User: The target is a T6SS immunity protein Tdi1 domain-containing protein from Flavobacteriaceae, possibly a single domain of it: MNIESFKNKYKNQKKLIDQKSAELTTPIKEINELFEQFGGFSFEKGIFRIHNFETSKKWTEIICETFPKYTNRIIVFGFDWIGRQYAKDINENFTYLFDIATGEDFILEQHISEFFNVDLIEYADETLDITGFKSWNSKNIELKFNEVVAYKVPLWLGGKDDPSNYEIFDAEVNWEINRQLMNK

The starting design is a 90-residue minibinder: MLSSSSSEYNPWSERERELLLRAYEKLRDLAKVLKEIVSDDGEVYEFEVHVKDEETGDELTLRFRHYRDKERNRAHLEMLEIEFVDGDEE

Folding the sequences together gives this model.
Amino acid sequence: MNIESFKNKYKNQKKLIDQKSAELTTPIKEINELFEQFGGFSFEKGIFRIHNFETSKKWTEIICETFPKYTNRIIVFGFDWIGRQYAKDINENFTYLFDIATGEDFILEQHISEFFNVDLIEYADETLDITGFKSWNSKNIELKFNEVVAYKVPLWLGGKDDPSNYEIFDAEVNWEINRQLMNK
Amino acid sequence: MLSSSSSEYNPWSERERELLLRAYEKLRDLAKVLKEIVSDDGEVYEFEVHVKDEETGDELTLRFRHYRDKERNRAHLEMLEIEFVDGDEE
């Protein structure tokens, strides 16, 4: 998969994690190529991160636990600084967006190559809220691979979508707490 | 952009949500500590968060298990139990 435009726009690139096993693959050729090149990378201090095969397997399970209708239908490939997870449909040319802060799932109706070459390029601010990241991150904190910015007071408990209500959390713990409490 | 949030994502009553906010604040603080003490040896920690509204007598208890799932290479924070006690019953 060719993502040269993405590489040219998101120049601050760091591999933050390695995987233990070399034997993992997905059923999606484009994702295998993506993970071979950028698995475990963080871009622009954590604005976007690309999973490796191990974290993709883990997060695919987490997403399918949260949204069971996607079981055996998706592979999670990346996530953004506010903790939204992105996945490709195994069979269809769809990219999905999953947002635990609202409990919502969205169809982006674009192939994964178009996600990287159009959404993250022409619509970068609409997609990733880069302006919001810069506004919040005045101290230029570099997010660890497993760190996301989430709400101190969740939206579903009346919190505001405003930088004063943002804090760094572990992505997995934040997801699990909200998943279990929102689904009572 | 599309806004699809709805009341179907909010199964809690107003009283339950008020207690959940207080519990969530405690859980958020605990999550930072739990992340630091997670062991790769598969150790299991069980804990609870208890909140009481002194004016109504309402109580909320959340019980959790924190462990590492070695088969999935995954750290788990699993809710074991959620219990509401309505102070108005007594």

What is the site like?

Reply: It centres on the target helix from E172 to M182, where hydrophobic V173, I177 and L181 lie among polar and charged residues. Nearby are a loop carrying P154, W156 and L157, and a helix with acidic E61 and E65. The starting binder has no reliable placement on the target. Every verdict on binding here is computed from a structure that is itself predicted, so nothing is measured.

User: What comes of the first round, A31F in the binder's second helix?

Reply: The variant is predicted to bind far more tightly. The binder now takes a defined position, with F31 against target V173, E176 and I177. The ring probably covers a hydrophobic patch that alanine's methyl group cannot fill. This becomes the template, the best design so far, on which further substitutions are made.

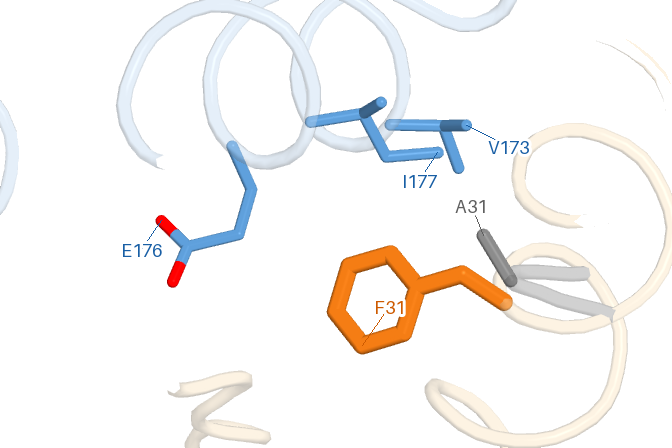
A31F beside target V173, E176 and I177, with the old binder laid onto the new pose, the old side chain gray, the new one orange and target residues blue. These views use one predicted model apiece and draw its polar contacts as dashes; the text follows the consensus of the predictions, so the two can differ.

User: What about R72D, in a binder loop?

Reply: Predicted binding is about the same. R72 forms a salt bridge with target E65, whereas D72 puts a negative charge near target E61. That looks unfavorable, but binder Y24 also gains packing against target N178, and the loop's charge may simply count for little. The template keeps R72.

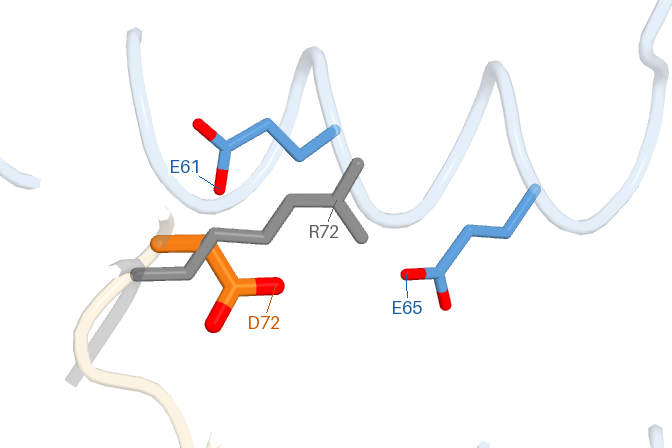
R72D with target E61 and E65.

User: And R17K, Y24E and K35W in helix 2, together with M79S in strand 3?

Reply: This set is predicted to bind far more weakly, and the binder loses its defined position. In the template, R17 rests on target L157, Y24 lies against P154 and I177 and hydrogen-bonds to N178, K35 pairs with D170, and M79 touches L181 and K184. Losing hydrophobic surface or the salt bridge could matter, but no single substitution can be blamed. None is kept.

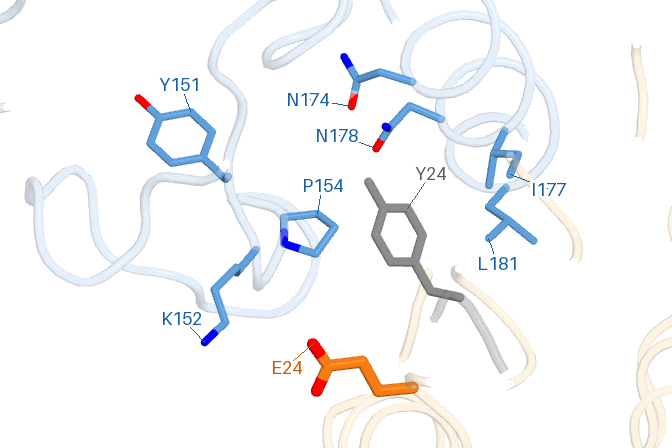
Y24E laid onto the template's pose, near target P154, I177 and N178.

User: How does F31V fare?

Reply: It is predicted to bind much more weakly. Valine retains the contact with target V173 but no longer reaches E176 or I177, and new packing between binder M79 and target Q180 does not make up the difference. A short, branched side chain seems too small for this patch, so F31 stays.

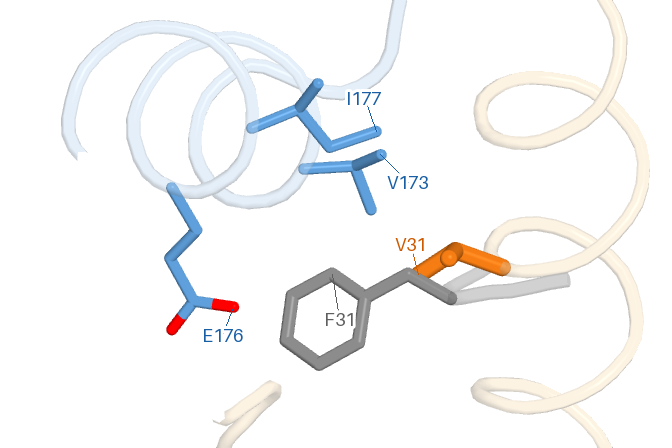
F31V with target V173, E176 and I177.

User: What does M1I do, at the binder's N-terminus?

Reply: It leaves predicted binding essentially unchanged. Neither methionine nor isoleucine holds a consistent contact with the target, which probably explains the indifference. M1 remains.

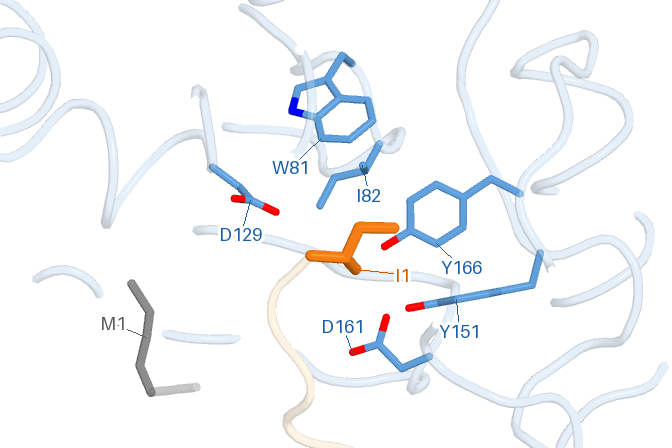
M1I, with the old binder laid onto the new pose and target residues including W81, I82 and Y151.

User: Next come R17L, Y24F and K35Y, with L62I in strand 2. What happens?

Reply: Together they are predicted to bind far more weakly, with no dependable docking. Phenylalanine lacks the hydroxyl that Y24 offers target N178, tyrosine cannot replace K35's charge beside D170, and leucine alters the side chain that meets L157. Binder L62 only grazes target L181 in the template. These effects cannot be separated, and the template stands.

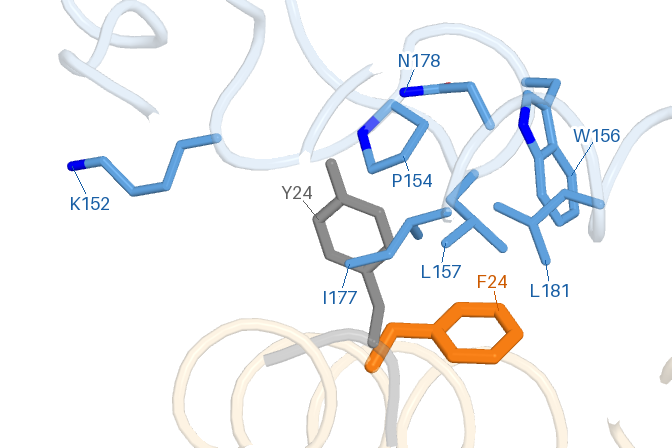
Y24F among target residues including P154, W156, I177 and N178.

User: And S7G, in the binder's first helix?

Reply: The prediction is about level with the template. Neither serine nor glycine engages the target steadily. Elsewhere, binder R72 gains a salt bridge to target E61 and binder M79 settles against Q180, without evident benefit. S7 is retained.

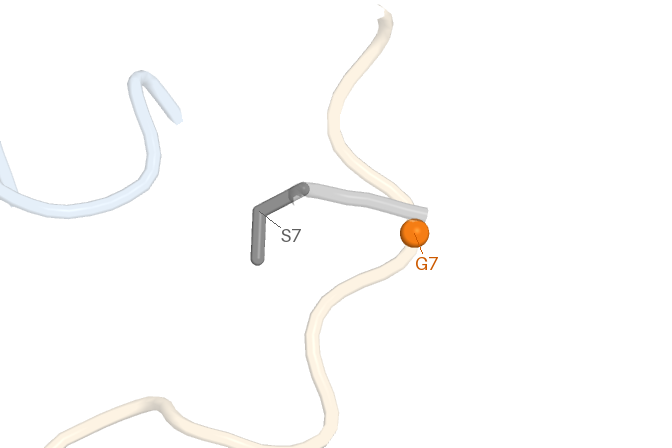
S7G, with the old binder laid onto the new pose and no target residue close enough to draw.

User: What about L20P, Y24F, R28E and K35R, all in helix 2?

Reply: This variant is predicted to bind far more weakly and cannot be placed reliably. Template L20 touches target L157, and R28 lies against F169. Proline may disrupt the helix, while glutamate shortens side chain 28 and reverses its charge. The Y24 hydroxyl also disappears and the partner of target D170 changes shape, so the cause remains open. The set is dropped.

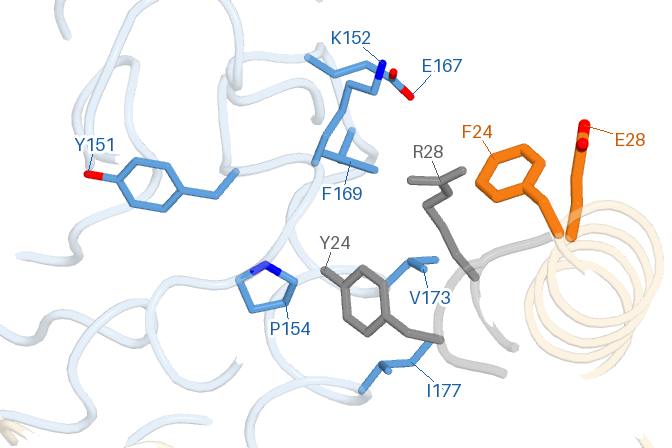
Y24F and R28E laid onto the template's pose, near target P154, F169, V173 and I177.

User: How about Y24R, F31L and L62I, plus E78Q in strand 3?

Reply: The binder is expected to bind much more weakly, with no settled pose. Two aromatic rings that meet target I177, those of Y24 and F31, vanish at once. They seem likelier causes than binder L62 and E78, which only brush target L181 and Q180, although this round isolates nothing. The template is unchanged.

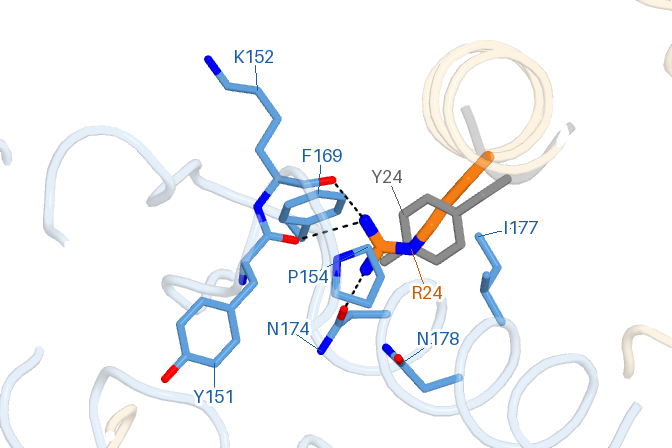
Y24R with target residues including P154, F169, I177 and N178.

User: What follows from L77M, also in strand 3?

Reply: Predicted binding hardly moves. L77 lies against target E176, and its backbone hydrogen-bonds to E176 and Q180. Methionine preserves only the Q180 bond, and the contacts do not explain why the losses cost so little. L77 stays.

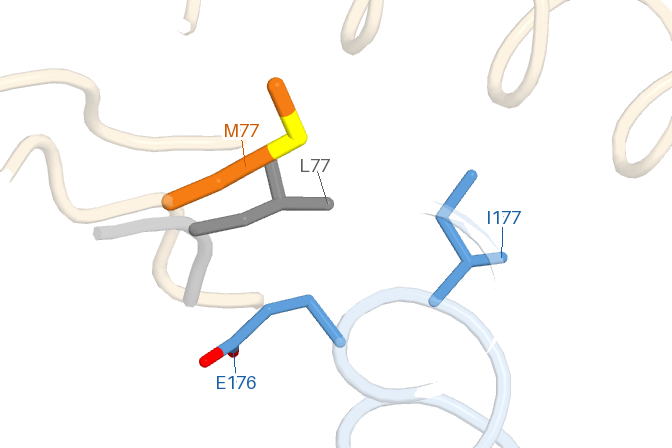
L77M beside target E176 and I177.

User: And R28W by itself?

Reply: With tryptophan, the design is predicted to bind far more weakly. R28 packs against target F169, whereas the variant finds no convincing position. A rigid double ring may not fit where arginine's flexible chain does, even with an aromatic neighbor. The template keeps R28.

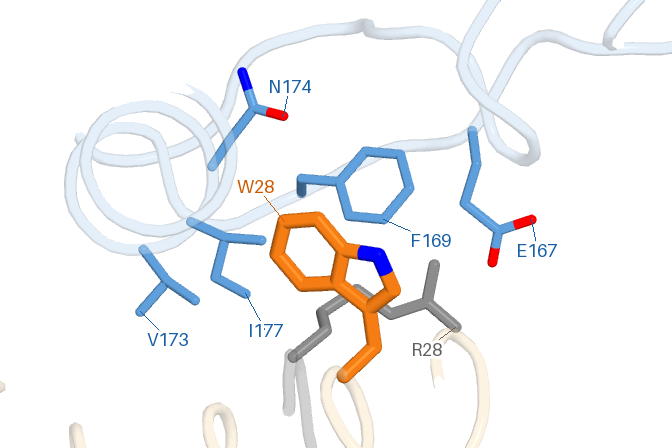
R28W with target residues including F169, V173 and I177.

User: What about E8L in helix 1, W12Y in a loop, K32S in helix 2 and H76Y in strand 3?

Reply: The combination is predicted to bind more tightly. E8 has no stable partner, but L8 packs against target G103, M182 and N183 and shares a backbone hydrogen bond with G103. W12 touches target K184, while Y12 adds W156 and L181, including a hydrogen bond to the L181 backbone. Binder positions 32 and 76 remain marginal.

The pose also shifts, bringing binder L2, S3 and S5 to target L108, I107 and K69, and parting binder M79 from L181. Engaging the N-terminal segment plausibly helps, though no substitution earns individual credit. All four enter the template.

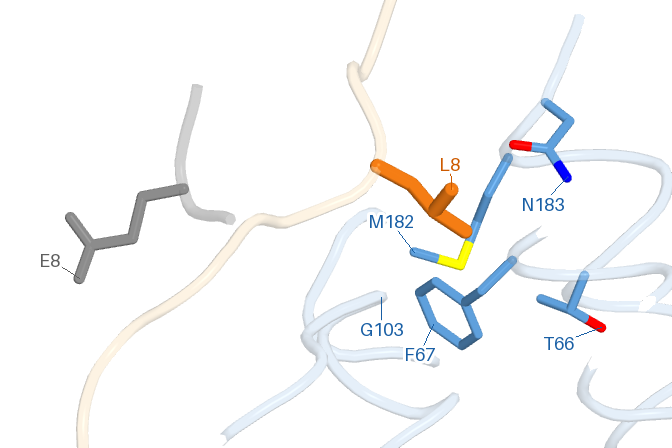
E8L near target T66, F67, G103, M182 and N183, with the old binder laid onto the new pose.

User: How does P11K, in helix 1, turn out?

Reply: It is predicted to bind more tightly than the new template. P11 touches target K184, yet K11 has no lasting contact, so the benefit seems indirect. Removing proline may free the backbone to rearrange. As the pose shifts, the contacts with target L108, I107 and K69 disappear, binder L2 moves onto F67 and G103, and the backbone of binder M1 hydrogen-bonds to N183. K11 is carried forward.

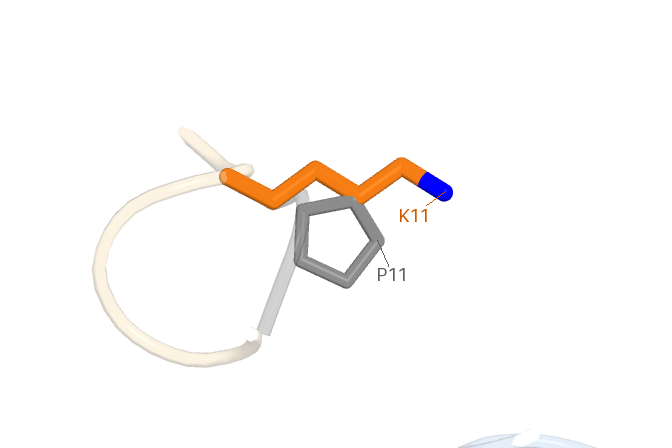
P11K, with the old binder laid onto the new pose and no target residue near enough to show.

User: What does F31L do alone?

Reply: Leucine makes the design bind more weakly in the prediction. It still meets target V173 and I177 but misses E176. Binder K35 also loses packing against target E172, and L77 its backbone bond to E176. As with valine, hydrophobicity without the ring's reach appears insufficient, and F31 is retained.

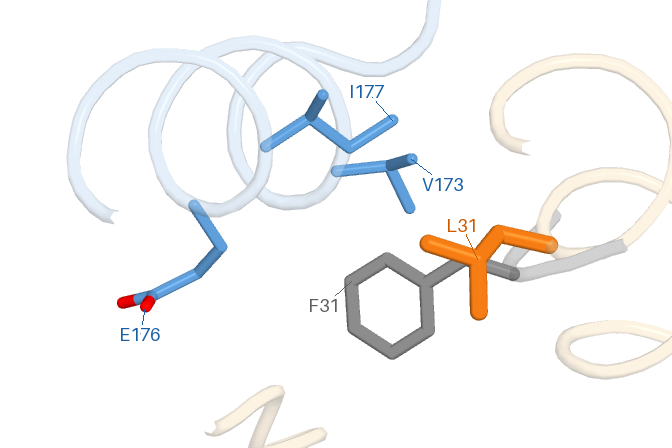
F31L with target V173, E176 and I177.

User: And Y24V alone?

Reply: It is predicted to bind about as tightly as the template. Here Y24 contacts target P154, W156, I177, N178 and L181 and hydrogen-bonds to N178, while valine keeps only W156. Binder L77 also loses packing against target E176. A new hydrogen bond from binder R28 to the target K152 backbone may compensate in part. Y24 stays, but this cautions against blaming it for the earlier combined losses.

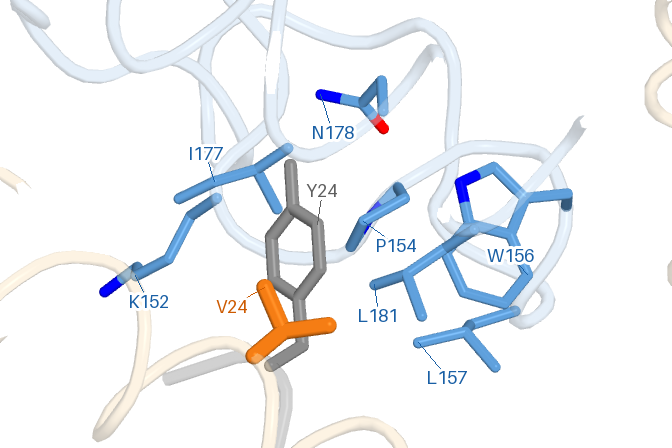
Y24V among target residues including K152, P154, W156 and N178.

User: Which design is best overall?

Reply: It carries E8L, P11K, W12Y, A31F, K32S and H76Y, has a confidently modelled interface, and is predicted to bind far more tightly than the start: MLSSSSSLYNKYSERERELLLRAYEKLRDLFSVLKEIVSDDGEVYEFEVHVKDEETGDELTLRFRHYRDKERNRAYLEMLEIEFVDGDEE

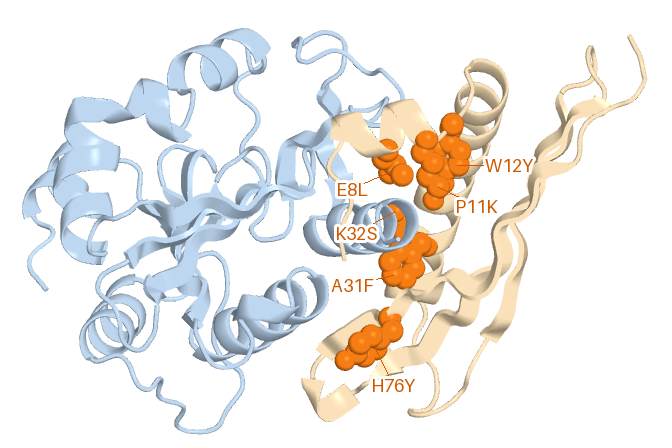
The whole final complex, with the target pale blue, the binder pale orange and side chains that differ from the start as orange spheres.

User: So what does this target want from a binder?

Reply: The predictions most clearly favor phenylalanine at binder position 31, spanning target V173, E176 and I177, and arginine over tryptophan at 28, beside F169. They also favor a design whose N-terminal segment supplies hydrophobic contacts, with L2 on target F67 and M182, and L8 and Y9 on W156.

Other modelled contacts are not tested singly: binder L20 and L21 cover target L157, K35 pairs with D170 and E172, and R74 with E61 and E65. Strand 3 adds backbone hydrogen bonds to the target's central helix.

Binder positions 24, 72 and 77 tolerate the single substitutions tried, despite touching the target. The predictions argue against shrinking F31, placing a bulky ring at 28, or replacing several target-facing residues of helix 2 at once.